A surface crowded with charges poses an awkward chemical problem: a binder has to displace water from polar groups and give them something comparable in return. This helical site, on a DUF4142 domain-containing protein from Flammeovirga, mixes many acidic side chains with a few basic and hydrophobic ones. All structures and outcomes here come from computational prediction, so real binding may differ.

Target sequence: MKKLLLIILLSLSFTFSYGQHHVVVTDINEAYDFYQTSHEGAETALHFISECFDCQTMDCMKENVGLAKNEAEAAMRNAHFAKDETHNAKSQAYLICEVASNQTFDAHDSFHDAKRIFDIASTTLSTAHYAEDMNEMHNHLNEAIDHIKEAIIHLNSGVDGLNGALGELEICKN

Starting binder, a 72-residue minibinder: QPFDEALLDEEEQKELEDIKKDFRERLRQIDKDNRESGSYGDDSSDDVDEAVEKAKRDQDDEIERKFSRKRQ

Here is the predicted structure of the unmutated complex.
């Protein structure tokens, strides 16, 4: 009687924990996919900025700045989507693994910072687009490069948090 | 009446996962369509924000509809 009840209680606990573990892992994997799209947008924005420095005319520069701004905004949106998936993961991870929950919280904050800095980069590229001469344009482009590189650092810190959380979830599962 | 994912049974959790999957696919499509248009500027960004907000509202509405016990 008591052994059967214990087996039933252990089976229910295992089933519940496995179900929540799967939800958290799914949310983390979706956050990673949005991170990849954000990172690709950031690298593409940097590519278009580098094309500006090879331009011979302001029209060439303004065209490439416009393309860079579009890609920086895509990077911003996908960092925001990664942030939201990480928030979902954090909310469920709290129920099963405190250390993983803390690491998903750190990842969430990193993706939020990346989004915020991509927004600054996009604004800087708008300012560059309306520059009156090439020297002013180059100054704004260098600022935008610095912002995009900083945002990428925050994206990578977010992924470090996601990887840490997955590792801790394996430990808590056991 | 608060909605709590932790209280869903396995079948309900699978349904919720399908709703979330559809929402994520809409977000990816919105982003892809905007990037392929080549548009830039505040008007384009506002249109994307509107589409994302609508997708979120549609997800929230479907979750409420499916888990408000109206489904048989």
């Amino acid at each position: 009687m008591k052994k059967l009840l214990l087996i039933i209680l252990l089976s229910l606990s295992f089933t519940f924990s496995y179900g929540q573990h799967h939800v958290v892992v799914t949310d983390i994997n979706e956050a990673y996919d949005f991170y990849q799209t954000s990172h690709e947008g950031a690298e593409t924005a940097l590519h278009f900025i580098s094309e500006c420095f090879d331009c011979q005319t302001m029209d060439c520069m303004k065209e490439n700045v416009g393309l860079a701004k579009n890609e920086a905004e895509a990077a911003m949106r996908n960092a925001h989507f990664a942030k939201d998936e990480t928030h979902n993961a954090k909310s469920q991870a709290y129920l099963i693994c405190e250390v993983a929950s803390n690491q998903t919280f750190d990842a969430h904050d990193s993706f939020h910072d990346a989004k915020r800095i991509f927004d600054i980069a996009s604004t800087t590229l708008s300012t560059a687009h309306y520059a009156e001469d090439m020297n002013e344009m180059h100054n704004h482009l260098n600022e935008a490069i610095d912002h995009i590189k900083e945002a990428i650092i925050h994206l990578n810190s977010g992924v470090d948090g996601l990887n840490g959380a997955l590792g801790e979830l394996e430990i808590c599962k056991n | 009446q608060p909605f709590d994912e932790a209280l869903l049974d396995e079948e309900e959790q699978k349904e919720l996962e399908d709703i979330k999957k559809d929402f994520r696919e809409r977000l990816r499509q919105i982003d892809k369509d905007n990037r392929e248009s080549g548009s830039y500027g505040d008007d384009s960004s506002d249109d994307v924000d509107e589409a994302v907000e609508k997708a979120k509202r549609d997800q929230d509405d479907e979750i409420e509809r499916k888990f408000s016990r109206k489904r048989q």

The binder meets the site mainly through its first helix, with help from a loop and the second helix. Each trial makes substitutions in the binder and compares the variant with the baseline, the best design so far.

## Trial 1: Position 27

What does L27->E do in the first helix?

Result: It is predicted to impair binding severely. The leucine rests against target F81, while the glutamate variant has no reliable placement on the target. Pressing a carboxylate against an aromatic ring probably costs hydration without supplying a partner.

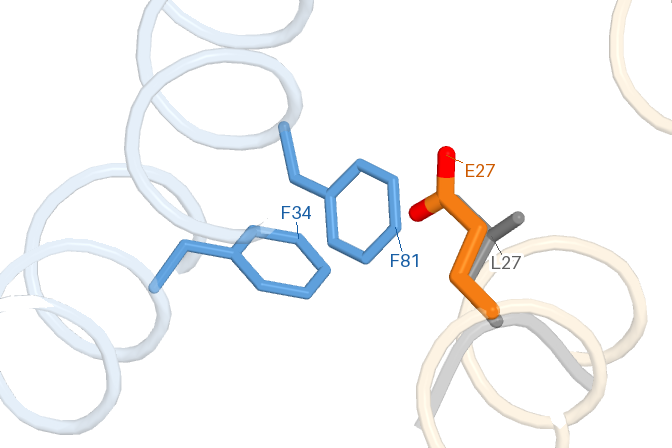
L27->E near target F34 and F81, with the old side chain gray, the new one orange and target residues blue. Throughout, dashed lines are the polar contacts of just the one model drawn; the description keeps to bonds found in a majority of the models.

## Trial 2: Position 24

How does R24->M fare, one turn earlier?

Result: Predicted binding is greatly impaired. The arginine forms salt bridges with target D27 and E85 and lies against E30 and F34. With methionine, the complex becomes uncertain, suggesting that a long side chain needs a charged tip among these acids.

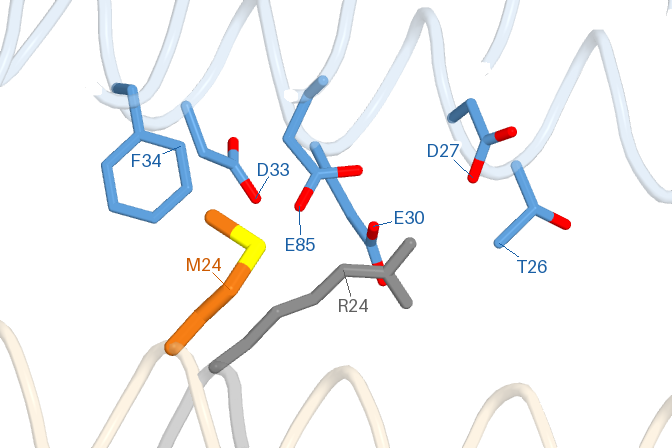
R24->M near target D27, E30, F34 and E85.

## Trial 3: Position 28

What about R28->K, exchanging one base for another in the same helix?

Result: The exchange is predicted to impair binding. Lysine keeps arginine's salt bridge to target E30 and its packing on F34, and even adds a bridge to D33. These contacts do not explain the setback.

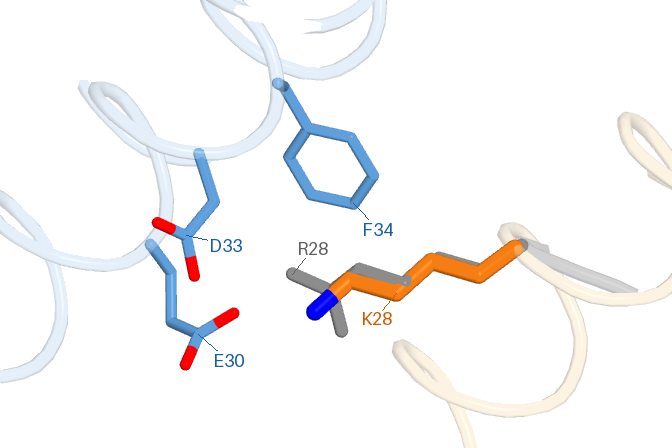
R28->K near target E30, D33 and F34.

## Trial 4: Position 31

What follows from D31->E, which lengthens a first-helix acid by one carbon?

Result: This is predicted to improve binding, and E31 joins the baseline. Both acids pair with target R77 and hydrogen-bond to N78, but glutamate also packs against N78, so its reach may give a closer fit.

Elsewhere, binder E5 gains a hydrogen bond to target Q92 and binder Y40 touches target L67. Against that, binder R35 leaves target A74, and binder E17 approaches the similarly charged target D27.

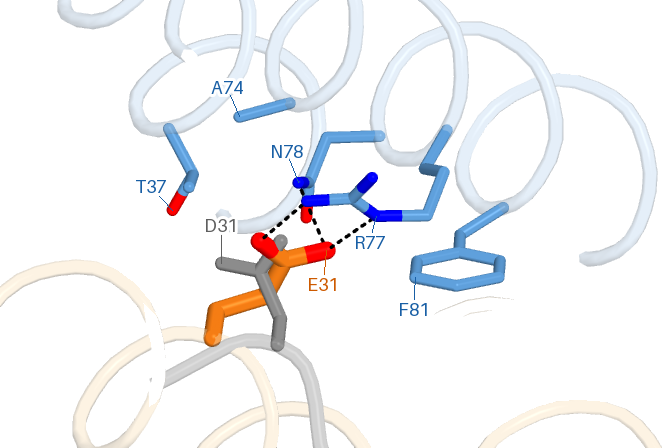
D31->E near target A74, R77 and N78.

## Trial 5: A branched side chain

How does the interface respond to L27->V?

Result: The prediction is improved binding, so V27 is carried forward. In the baseline, leucine touches target F34 and F81; valine touches only F81, and the binder shifts. Binder E5 and A6 now meet target V23 and Q20. Binder E17 moves away from target D27, but binder E5 approaches that acid and loses target Q92, and binder R24 gives up its bridge to target D27.

Unlike glutamate, valine keeps this spot nonpolar, and its smaller size may let the helix seat better.

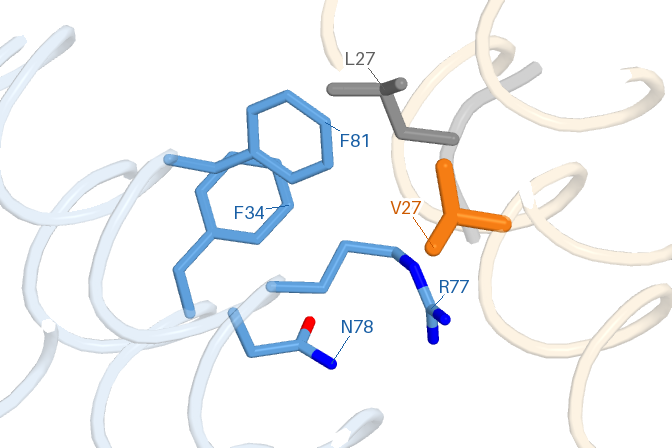
L27->V near target F34 and F81.

## Trial 6: Both helices

What happens with Q13->S, E17->N and E31->D in the first helix, plus D49->S in the second?

Result: Together they are predicted to impair binding sharply. Position 13 loses target V23, position 17 loses hydrogen bonds to target H22 and T26, and position 49 loses its salt bridge to target R77. Binder D31 keeps glutamate's partners. Several polar links disappear at once, so no single substitution can be blamed.

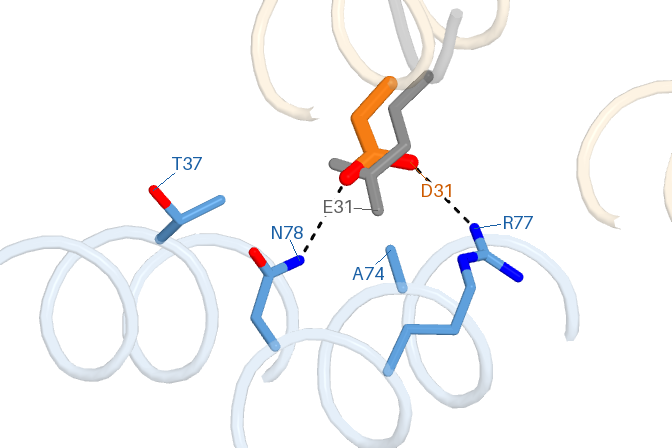
E31->D near target A74, R77 and N78.

## Trial 7: Position 56

What is the effect of K56->F in the second helix?

Result: A large impairment of binding is predicted. The lysine makes no lasting contact with the target, yet the phenylalanine variant has no dependable bound arrangement. The contacts offer no explanation.

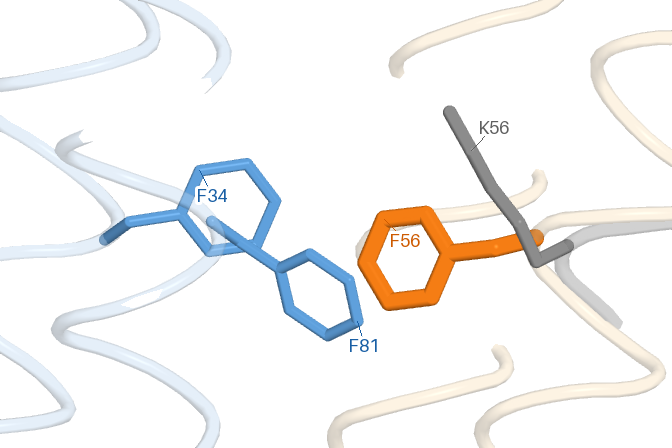
K56->F near target F34 and F81, with the variant superimposed on the baseline pose.

## Trial 8: Loops and first helix

How do A6->Y and Y40->F in the loops combine with E17->K and R24->V?

Result: Modelled binding is heavily impaired. Binder Y6 still touches target Q20, and binder F40 trades target E63 for H129. Position 17 loses its hydrogen bonds, while valine at 24 keeps arginine's packing but loses its bridges to target E30 and D33. Binder V27 also leaves target F81. Removing the charge at 24 echoes trial 2, though it is not isolated here.

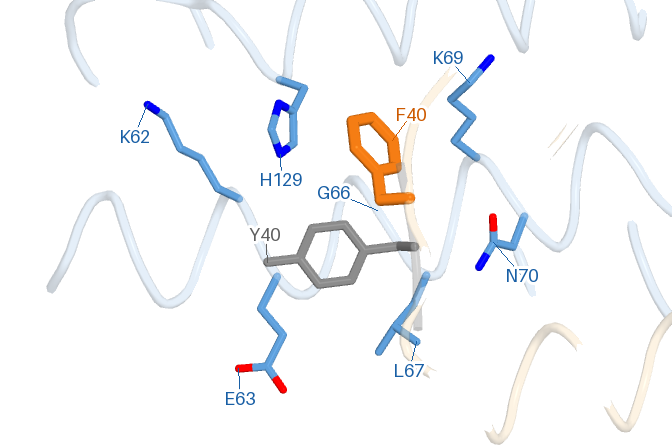
Y40->F near target E63, G66 and H129.

## Trial 9: Position 23

What comes of F23->L in the first helix?

Result: This one substitution is predicted to impair binding drastically. Binder F23 nestles against target F34 and F81, and with leucine the binder cannot be placed with confidence. Hydrophobicity alone seems insufficient: the broad, flat ring probably matters.

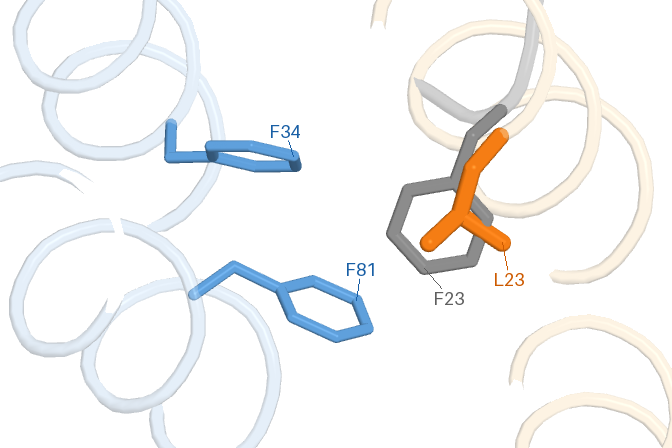
F23->L near target F34 and F81.

## Trial 10: The N-terminal end and beyond

What do E5->V, A6->P, E17->D and Y40->F do together?

Result: They are predicted to impair binding substantially. Binder positions 5 and 6, in the N-terminal loop, let go of target V23 and Q20. The shorter acid at 17 only grazes target T26, and binder F40 keeps target G66 but loses E63. The charge repulsion at position 5 goes, apparently without making up for the thinner interface.

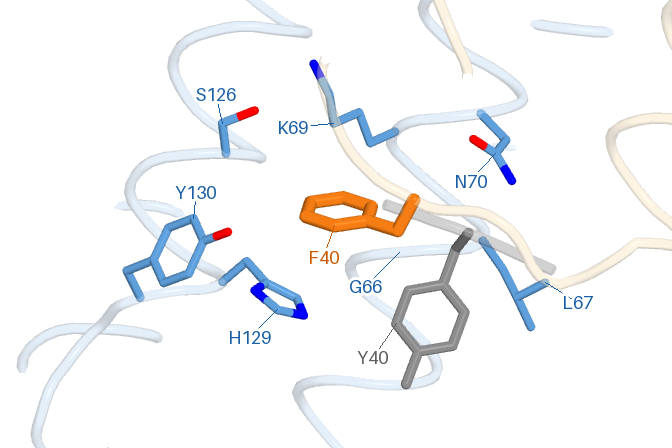
Y40->F near target G66, L67 and H129.

## Trial 11: Charge and size

How does the set E5->K, Q13->F, Y40->S and E50->A perform?

Result: Binding is much impaired in the prediction. Binder K5 turns repulsion from target D27 into a salt bridge, binder F13 spreads across target H22, V23 and T26, and binder D42 pairs with target K69. However, binder S40 loses target E63, and binder E17 loses its hydrogen bond to target H22. Position 50 stays clear of the target. The losses may outweigh the gains, but their shares are unknown.

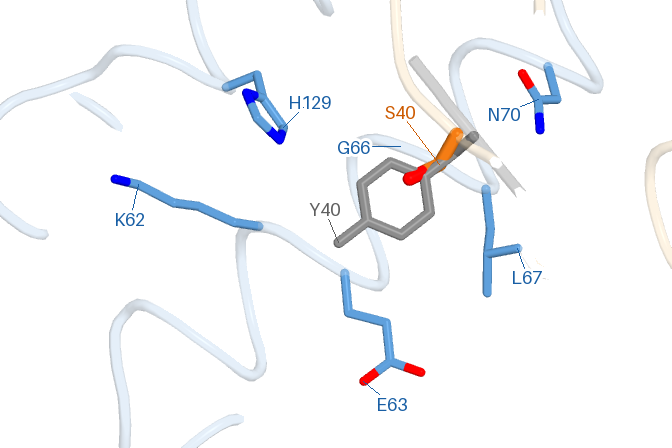
Y40->S near target E63 and G66.

## Trial 12: Positions 3, 4, 5 and 21

What about F3->L, D4->N and E5->K in the N-terminal loop, with K21->M in the first helix?

Result: The combination is predicted to impair binding. Binder K5 again bridges to target D27. Position 3 remains out of contact, while positions 4 and 21 lose only glancing contacts with target Q92 and E30. Little here accounts for the decline.

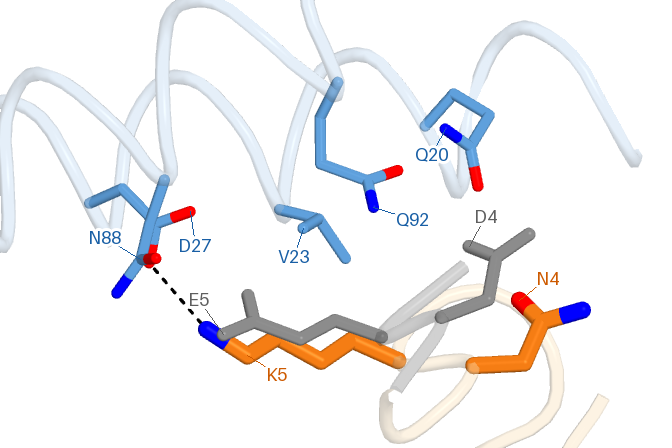
E5->K and D4->N near target V23, D27 and Q92.

## Trial 13: Along the first helix

What happens on combining Q13->M, E17->S, K20->R and F23->I?

Result: Predicted binding suffers a major impairment. In the baseline, binder Q13 and E17 contact the target's H22, V23 and T26 patch, and binder K20 bridges target D27 and E85. The variant's position is unresolved. Losing the ring at 23 could be enough, given trial 9, so this says little about arginine at 20.

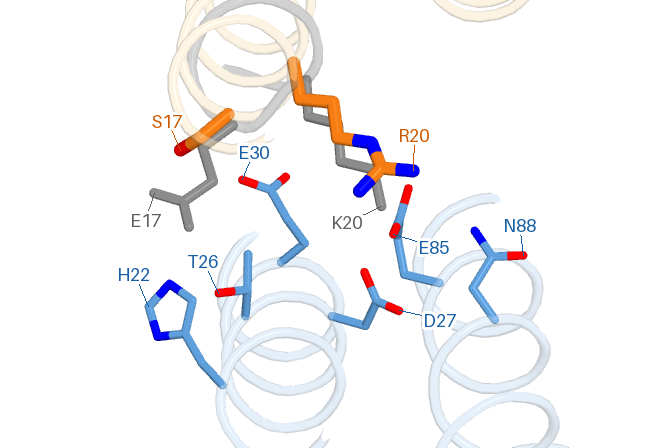
K20->R and E17->S near target H22, T26, D27 and E85, with the variant overlaid on the baseline pose.

## Trial 14: Positions 5, 13, 17 and 34

How do E5->R, Q13->N, E17->A and N34->Q work out?

Result: This set is predicted to improve binding, and all four enter the baseline. Binder R5 keeps its packing on target V23 and replaces repulsion from D27 with a salt bridge. Binder N13 hydrogen-bonds to the backbone of target H22 and to T26, the residues that position 17 releases on becoming alanine. Further along the helix, the longer binder Q34 reaches target N70 for a hydrogen bond.

Credit belongs to the group, especially as lysine made the same bridge from position 5 in two unsuccessful trials.

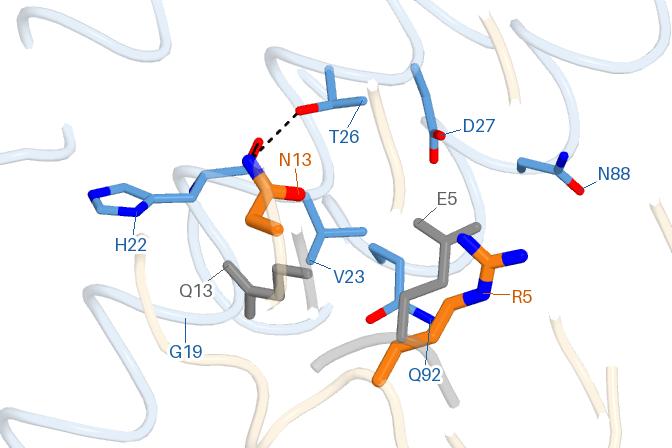
E5->R and Q13->N near target H22, V23, T26 and D27.

## Trial 15: Position 17

What does A17->V bring to the first helix?

Result: Predicted binding is essentially unchanged, and the baseline keeps alanine. Valine packs on target T26, which alanine only brushes, but binder N13 loses its packing on target V23. The two effects may cancel.

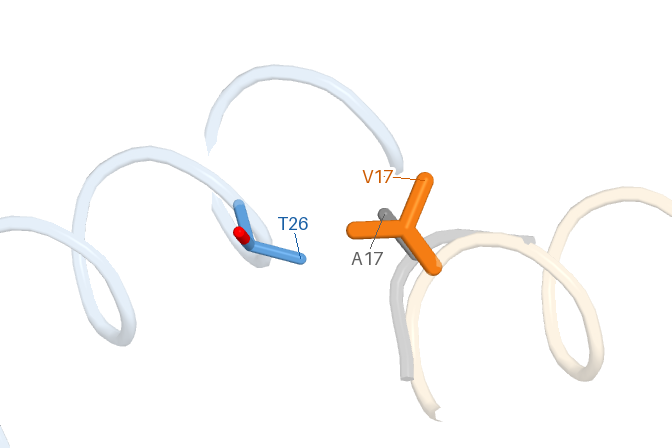
A17->V near target T26.

## Trial 16: Two ends of the interface

What is the outcome of R5->E, N13->Y, S39->N and Y40->D?

Result: They are predicted to impair binding markedly. Binder Y13 preserves the hydrogen bonds at its position, and binder N39 keeps the backbone bond to target N70. But position 5 again puts an acid beside target D27, and binder D40 loses packing on target E63. These changes plausibly hurt, despite a new bridge from binder D42 to target K69.

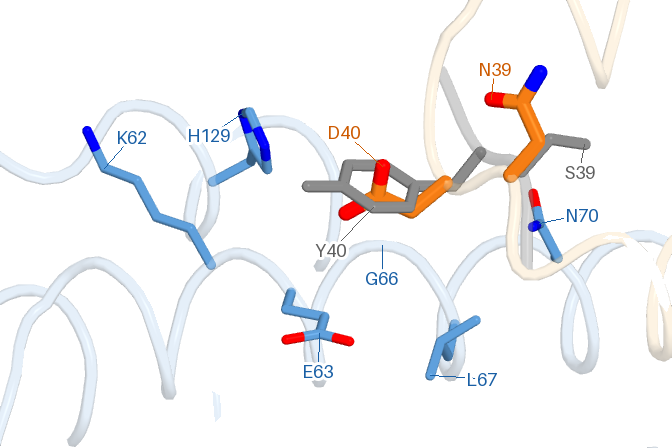
Y40->D and S39->N near target E63, G66 and N70.

## Trial 17: The middle of the interface

How do K20->F and F23->V fare alongside the second-helix substitutions D42->V and V52->H?

Result: The prediction shows severely impaired binding. No trustworthy complex emerges. The set removes binder K20's two salt bridges and binder F23's ring, and puts a polar group where binder V52 packs on target R77 and F81. Any of these might contribute; binder D42 has no stable contact to lose.

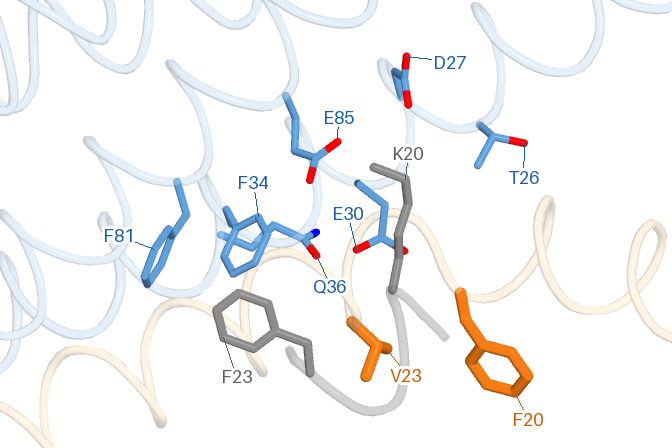
K20->F and F23->V near target D27, F34, F81 and E85, with the variant placed on the baseline pose.

## Trial 18: Position 42

What does D42->A do by itself?

Result: It is predicted to leave binding about the same, so the baseline retains aspartate. Neither side chain holds a persistent contact with the target, which fits a peripheral role.

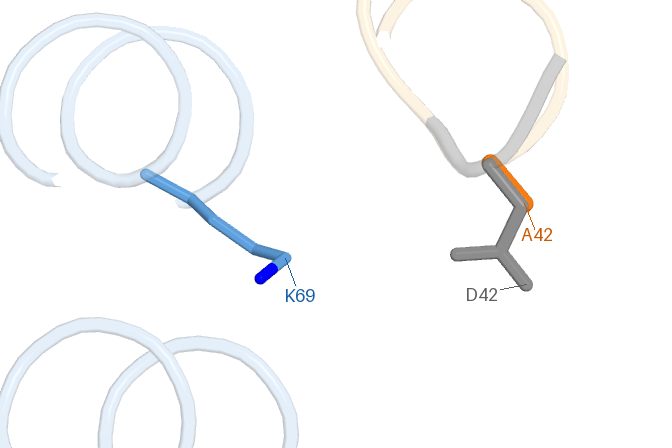
D42->A near target K69.

## What this target wants

The best design comes from trial 14 and carries E5->R, Q13->N, E17->A, L27->V, D31->E and N34->Q. It has a confidently modelled interface and is predicted to bind far better than the start.

Final sequence: QPFDRALLDEEENKELADIKKDFRERVRQIEKDQRESGSYGDDSSDDVDEAVEKAKRDQDDEIERKFSRKRQ

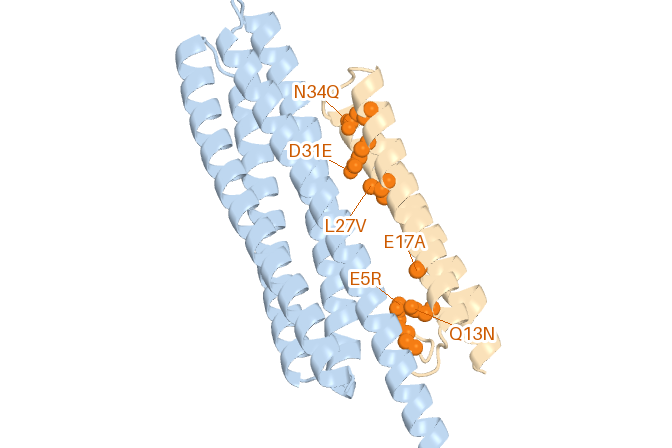
The final complex, with the target pale blue, the binder pale orange and side chains that differ from the start as orange spheres.

The predictions favor a hydrophobic center against target F34 and F81: an aromatic ring at binder position 23 and a compact valine at 27, with binder V52 alongside.

Around that center, they favor matched charges. Binder R24 pairs with target E30 and D33, and binder K20 with target D27 and E85. Arginine is preferred to lysine at 28, where it finally contacts target T37 and E40. Target R77 takes acids, with glutamate preferred to aspartate at binder position 31 and binder D49 supplying a second bridge.

At the edges, the favored combination is binder R5 by target D27 and hydrogen-bonding amides at binder positions 13 and 34, though these were tested only together. Binder Y40 is worth keeping provisionally, since every replacement came within an unsuccessful group. Positions 17 and 42 tolerate the small changes tried alone.

The predictions argue against an acid at binder position 27, an aliphatic replacement at 23, a neutral hydrophobe at 24 and phenylalanine at 56. They also caution against judging a design by its salt bridges alone, since several variants gain one and still fare worse.